# Antibody Fv variants against a Leptospira anti-sigma factor antagonist

Target, the Leptospira anti-sigma factor antagonist: MLIRSEIRENHIVLTVLEDILMDNSRDFHSEFEESMKTGNPEIISFFLGKVKFIDSSGIGIIIKVRNQVREKNGIVNIFGLNKSLNSVFRLSGLDKIVNLYTSEEFLSKYPIFQEFVDQNSK

Starting Fv, numbered sequentially along each chain: VH: EVQLVQSGAEVKKPGASVKVSCKASGYTNGFYSDHWVRQAPGQGLEWIGGISLVLDETYYRRKFQGRVTMTADTSTSTVYMELSSLRSEDTAVYYCARVVKPEWADSTYTTYWGQGTLVTVSS VL: DVQVTQSPSSLSASVGDRVTITCRSSQSSLDSGIYSYVSWYLHKPGKAPQLLIYDDDDRASGVPDRFSGSGSGTDFTLTISSLQPEDFATYYCLQEYGHSYTFGQGTKVEIK

Structure prediction before any mutation:
């Protein structure tokens, strides 16, 4: 299990439970697609607070997922990145095509997830 | 190891344009972005802009917006910076730099720099 | 655009001295809602700049542990705990704020 989902209204938060690497990127994508079958969400937020490493295949699958969401006029957010992964996203330019937040910024914009953020910031 | 080799020195008149090339040789292992930095005589370093090759996104310092264009040719591993509407204040050594985050390393950056290209703008 | 001011503009020091260089930004990394990071570079005439510190306080590969970075918000510091003869150079901070980068004006470190 690579993705745990939590939905409130039209907003789904996808907790990524492991690093996103070449050897699990196909399973990651399959779990993402399964998560999208519930509730027809318009805002998709990936919580990467448990992810320590991502390779080029992992970046590629995030781009693929982002493009799928954008085809349906959805919004893609990413939050909880550690400093090292934040720099990967900045160097690759991903911050131009997805919204990057700290957990505090995410909560400021989406207060409905207060309990989620409180339980995952320990 | 990666080497960045820039095109040679240029002399230009005010109002002209200049296009500087930066060719990377060797394999870059990891995520990277390419940047252009200049140093005018007696001055410090000044960042001009950058390009991310994963998404082909460009970023320019505001003072250069509208005068600078950065492009990349991945088939030749070459990035370009074109600066238009040249003024005498644009006289400087122009450097390309590559900032690399290794794919499997957790936090270590590596930077590679070209040798510099002198651009002289004089009437 | 972000304004970045280094202090001092120059200094003279002896081998073995502790050297501190500060970098002040017009935009706080804590209050903007935009990710912001400071890097430190060493530059000698005729040579390419060398990255010392990135992401505020992380040493680049191969950089001796006498170099350290610290700070947050608007104020950042590069410390050289024991100056060596090879540390004679000009030092620059570079602030990343969003995708805009701004160098400080530089600090020239001269050996007495």
């Amino acid at each position: 299990m690579l993705i745990r989902s939590e939905i409130r209204e039209n907003h789904i938060v996808l907790t990524v439970l492991e690093d996103i690497l070449m050897d699990n990127s196909r399973d990651f994508h399959s779990e993402f697609e399964e998560s999208m079958k519930t509730g027809n969400p318009e805002i998709i937020s990936f919580f990467l607070g448990k992810v320590k490493f991502i390779d080029s295949s992992g970046i590629g699958i995030i781009i693929k997922v982002r493009n799928q969401v954008r085809e349906k006029n959805g919004i893609v957010n990413i939050f909880g990145l550690n400093k090292s992964l934040n720099s990967v996203f900045r160097l690759s330019g991903l911050d131009k095509i997805v919204n990057l937040y700290t957990s505090e910024e995410f909560l400021s914009k989406y207060p409905i997830f207060q309990e989620f953020v409180d339980q995952n910031s320990k | 190891e990666v080497q960045l080799v820039q095109s040679g020195a240029e002399v230009k008149k005010p109002g002209a344009s200049v296009k500087v090339s930066c060719k990377a040789s060797g394999y870059t292992n990891g995520f990277y972005s390419d940047h252009w930095v200049r140093q005018a005589p007696g001055q410090g370093l000044e960042w001009i802009g950058g390009i991310s090759l994963v998404l082909d996104e460009t970023y320019y310092r505001r003072k250069f917006q509208g005068r600078v264009t950065m492009t990349a040719d991945t088939s030749t591993s070459t990035v370009y910076m074109e600066l238009s509407s040249l003024r005498s204040e644009d006289t400087a050594v122009y450097y390309c730099a590559r900032v690399v985050k290794p794919e499997w390393a957790d936090s270590t950056y590596t930077t590679y720099w070209g040798q510099g290209t002198l651009v002289t703008v004089s009437s | 655009d972000v304004q970045v001011t280094q202090s001092p503009s120059s200094l003279s020091a002896s081998v073995g001295d502790r050297v501190t260089i500060t970098c002040r930004s017009s935009q706080s990394s804590l209050d903007s809602g935009i990710y912001s990071y400071v890097s430190w570079y060493l530059h000698k005439p005729g040579k390419a700049p060398q990255l010392l510190i990135y992401d505020d306080d992380d040493r680049a590969s191969g950089v001796p542990d006498r170099f350290s970075g610290s700070g947050s918000g608007t104020d950042f510091t590069l410390t050289i705990s024991s100056l060596q003869p090879e540390d004679f150079a000009t030092y620059y901070c570079l602030q990343e704020y969003g995708h805009s980068y701004t160098f400080g004006q530089g600090t020239k470190v001269e050996i007495k």

All structures and effects on binding were computed, and none was tested experimentally.

## Round 1: light Y35->P

In silico, the affinity of the light Y35->P variant was on par with the starting design, the first reference. In CDR-L1, tyrosine had rested against target N86, L100, Y101 and T102, hydrogen-bonding to the backbone of the last two. Proline kept no lasting contact, suggesting that these interactions were dispensable.

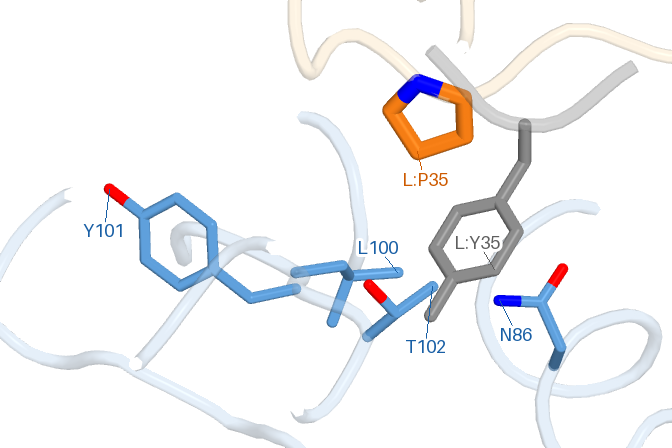
Light Y35->P near target N86, L100, Y101 and T102, with the old side chain gray, the new one orange and target residues blue. These views use one predicted model apiece and draw its polar contacts as dashes; the discussion ignores those that don't recur across predictions.

## Round 2: heavy Y32->I

The heavy Y32->I variant looked like a worse binder than the reference in the predictions. This CDR-H1 tyrosine had only grazed target L91, and the variant could not be placed reliably, so the contacts left the decline unexplained.

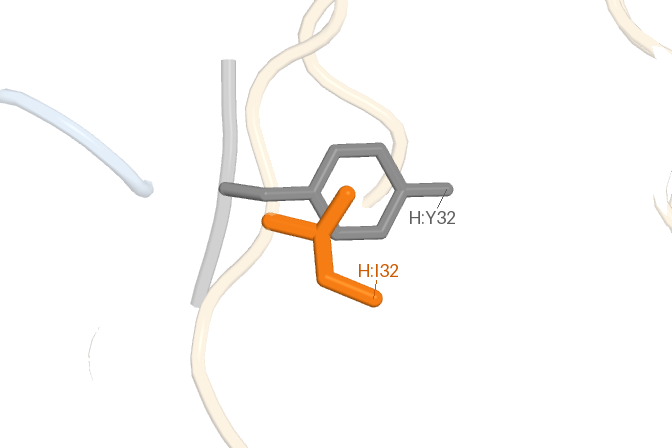
Heavy Y32->I, with no target residue close enough to draw.

## Round 3: heavy F31->R

Under heavy F31->R, the interface was predicted to become much weaker. The CDR-H1 phenylalanine had lain against target D55, S56, I59 and V88. Arginine's charged guanidinium group may have suited this partly hydrophobic patch poorly, though no dependable model emerged to confirm it.

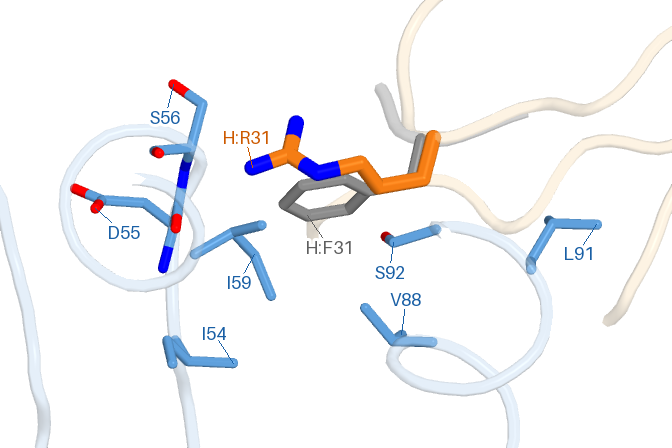
Heavy F31->R amid target D55, S56, I59 and V88.

## Round 4: light Y35->L

With light Y35->L, computed affinity stayed level with the reference. Leucine gave up the tyrosine's hydrogen bonds and merely brushed target N86, while heavy A105 gained contact with target F53. Again the aromatic ring seemed unnecessary, and the reference was unchanged.

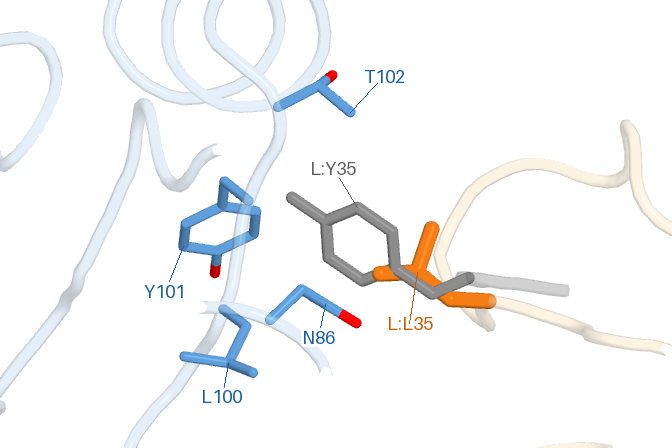
Light Y35->L beside target N86, L100, Y101 and T102.

## Round 5: heavy W104->G

As modelled, the heavy W104->G variant looked like a better binder and became the reference. The CDR-H3 tryptophan had leaned on target L21, whereas glycine hardly reached target F53. Heavy V54 lost contact with target S92, as did heavy E103 with target D55 and S56. These losses did not explain the gain; perhaps glycine relieved strain in the loop.

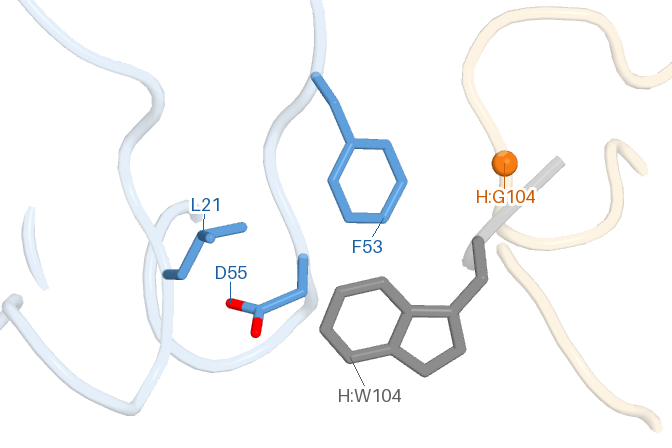
Heavy W104->G near target L21, F53 and D55.

## Round 6: light D55->Y

Light D55->Y was expected to make the interface far weaker than the reference's. The CDR-L2 aspartate had formed a salt bridge with target R90, a hydrogen bond to target S87 and a backbone hydrogen bond to target K83. The variant's placement was uncertain, but a bulky, neutral ring probably fitted this basic site badly.

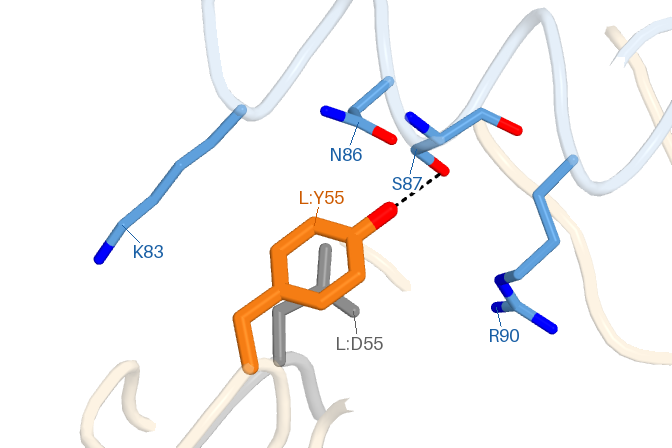
Light D55->Y among target K83, N86, S87 and R90.

## Round 7: light D57->S and light H99->Y

With light D57->S and light H99->Y together, predicted affinity fell far below the reference. In CDR-L2, serine lost the aspartate's salt bridge to target K83. In CDR-L3, tyrosine still touched target K96 but lacked the histidine's hydrogen bond to target D95. Either loss could have mattered.

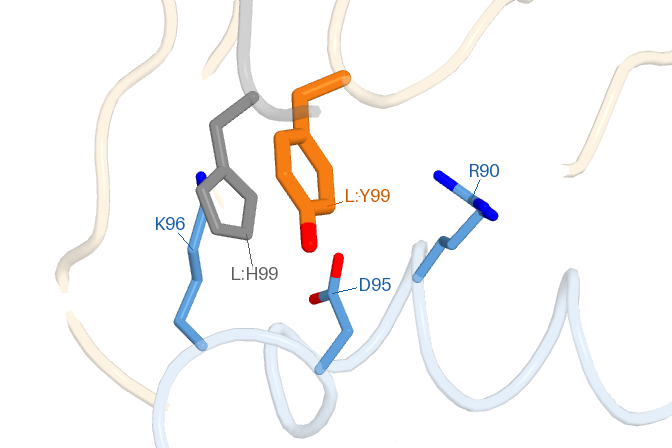
Light H99->Y near target R90, D95 and K96.

## Round 8: heavy F31->K

The heavy F31->K variant was modelled as neither a better nor a worse binder than the reference, and was not kept. Of the phenylalanine's target partners, lysine retained only V88. Elsewhere, heavy E103 gained a hydrogen bond to target S56 and heavy K101 lost one to target S84. Positive charge alone therefore seemed unlikely to explain the arginine result; lysine's slimmer shape, or the heavy G104 now present, may have made the difference.

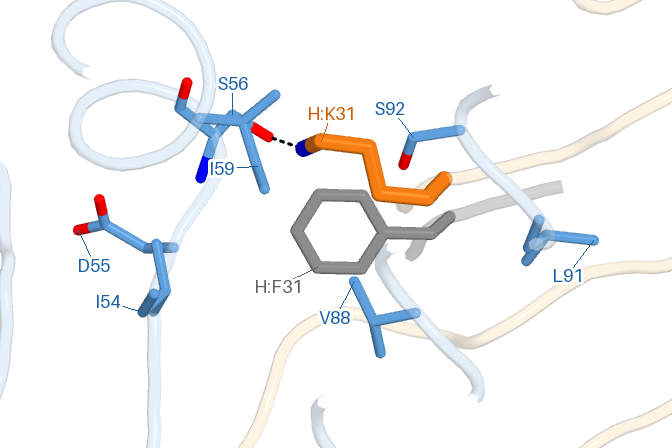
Heavy F31->K amid target D55, S56, I59 and V88.

## Round 9: heavy E57->L

Under heavy E57->L, the interface was predicted to strengthen, and the substitution joined the reference. Both side chains at this CDR-H2 position lay against target K96, where glutamate had formed no salt bridge. Leucine may have better matched the lysine's hydrocarbon stem. The gain came although heavy K101 lost its contact with target S84.

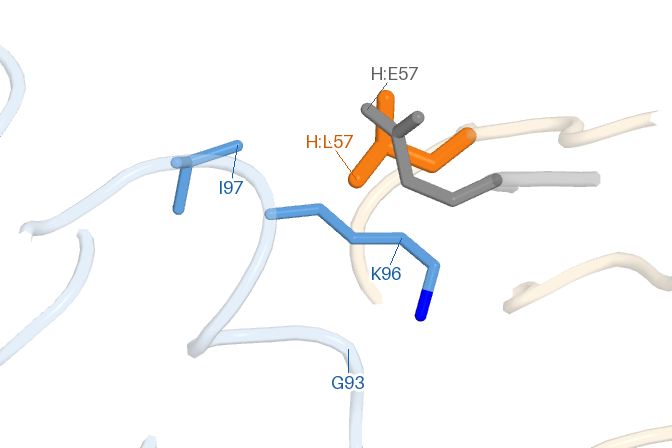
Heavy E57->L beside target G93, K96 and I97.

## Round 10: heavy Y109->Q and light Y35->Q

In silico, heavy Y109->Q with light Y35->Q improved affinity over the reference, and both were carried forward. In CDR-H3, glutamine preserved the tyrosine's hydrogen bond to target S87. Light Y35 had no persistent contact in this reference, whereas its replacement hydrogen-bonded to target E105. Heavy K101 also regained target S84, and heavy E103 regained target D55. Flexible amides plausibly suited these polar partners, but neither substitution could be credited alone.

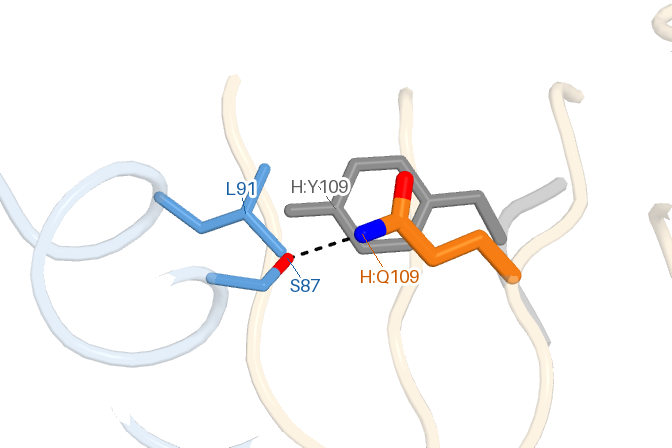
Heavy Y109->Q near target S87 and L91.

## Round 11: light Y37->N and light D57->E

The variant carrying light Y37->N and light D57->E looked like a worse binder than the reference when modelled. The CDR-L1 tyrosine had hydrogen-bonded to target N86 and pressed against target R90; the shorter asparagine only skimmed the latter. Glutamate kept the salt bridge to target K83, while light H99 lost its hydrogen bond to target D95. Removing the tyrosine seemed the likelier cause, though it was not isolated.

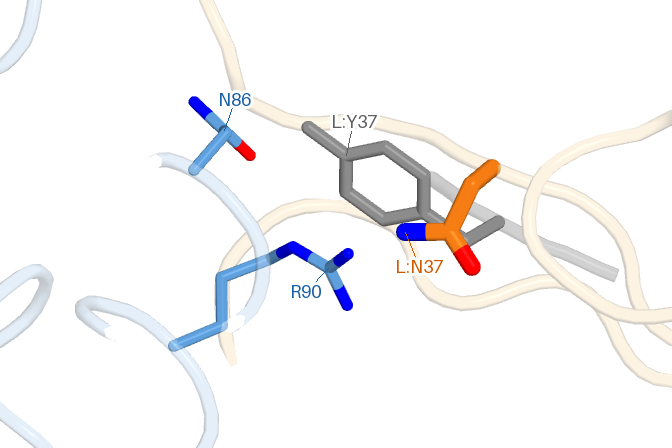
Light Y37->N beside target N86 and R90.

## Round 12: heavy Y59->L and light D57->Y

Under heavy Y59->L and light D57->Y, the computed interface became far weaker than the reference's. In CDR-H2, leucine scarcely reached target K96, on which tyrosine had rested. Light Y57 made no stable contact, forfeiting the salt bridge to target K83. As in round 7, a large drop accompanied loss of this charge, but the other substitution may have contributed.

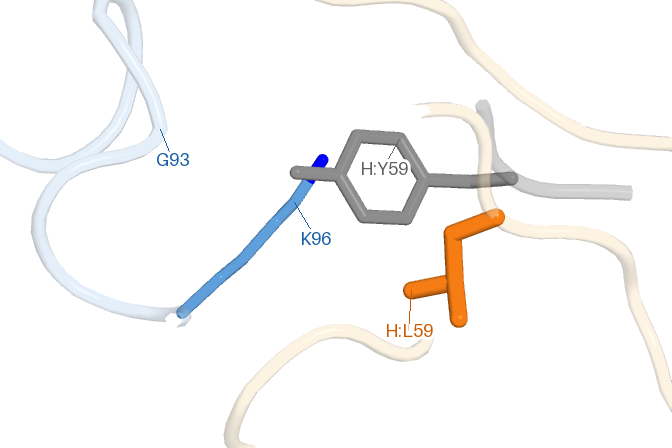
Heavy Y59->L near target G93 and K96.

## Round 13: light Y37->R

Predicted affinity declined relative to the reference with light Y37->R. Arginine still lay against target R90, but brought like charges together and lost the hydrogen bond to target N86. Both effects probably counted against it.

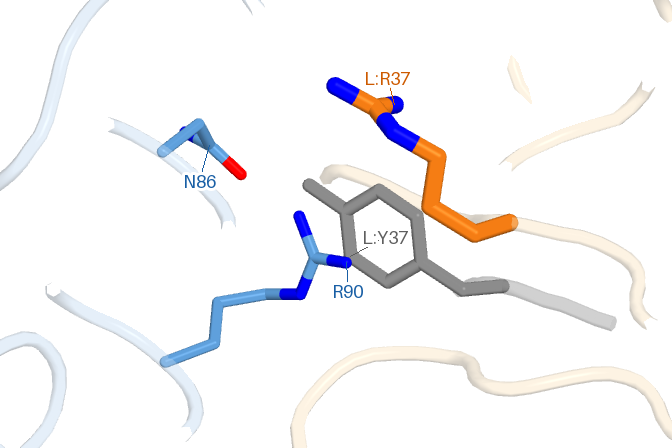
Light Y37->R beside target N86 and R90.

## Round 14: heavy Y32->L

The heavy Y32->L variant was predicted to bind no better and no worse than the reference, which stayed in place. Like tyrosine, leucine only grazed target L91. Isoleucine's earlier cost might have reflected its branching near the backbone, or the different reference.

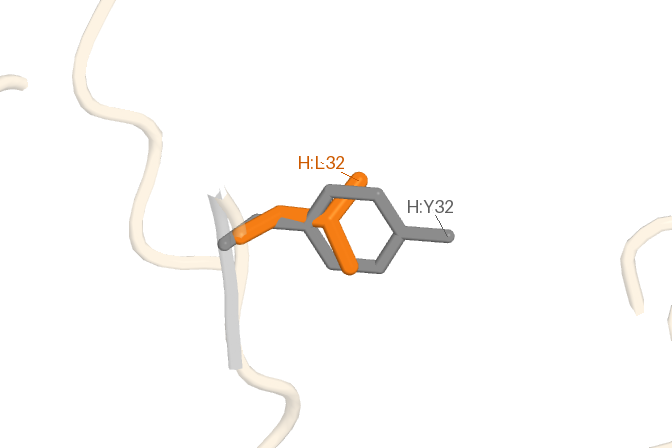
Heavy Y32->L, with no target residue close enough to draw.

## The resulting design and what the target favored

The best design combined heavy E57->L, heavy W104->G, heavy Y109->Q and light Y35->Q, and was predicted to bind far better than the start.

Final sequence: VH: EVQLVQSGAEVKKPGASVKVSCKASGYTNGFYSDHWVRQAPGQGLEWIGGISLVLDLTYYRRKFQGRVTMTADTSTSTVYMELSSLRSEDTAVYYCARVVKPEGADSTQTTYWGQGTLVTVSS VL: DVQVTQSPSSLSASVGDRVTITCRSSQSSLDSGIQSYVSWYLHKPGKAPQLLIYDDDDRASGVPDRFSGSGSGTDFTLTISSLQPEDFATYYCLQEYGHSYTFGQGTKVEIK

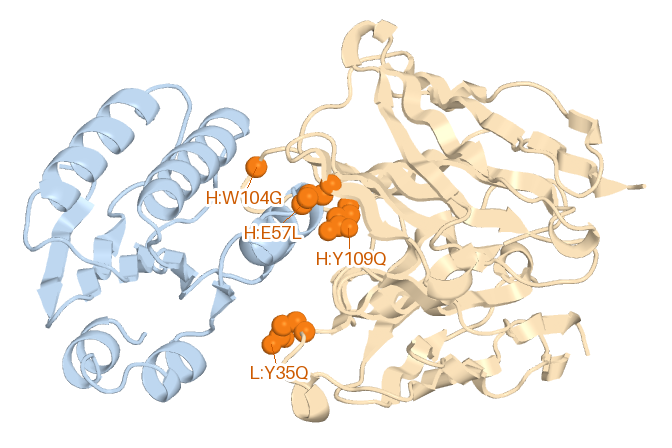
The final complex, with the target pale blue, the binder pale orange and side chains that differ from the start as orange spheres.

The predictions favored acidic residues facing target K83 and R90, most clearly at light D55 and probably at light D57; light D58 and E96 also formed salt bridges but were never varied. They favored hydrogen bonding from light Y37 to target N86 and, less certainly, from light H99, light Q35 and heavy Q109. Heavy F31, L55, L57, Y59 and V99 supplied nonpolar contact, and glycine was preferred over tryptophan at heavy 104.

The predictions argued against arginine at heavy 31 or light 37, isoleucine at heavy 32, and trading the light chain's salt bridges for neutral side chains.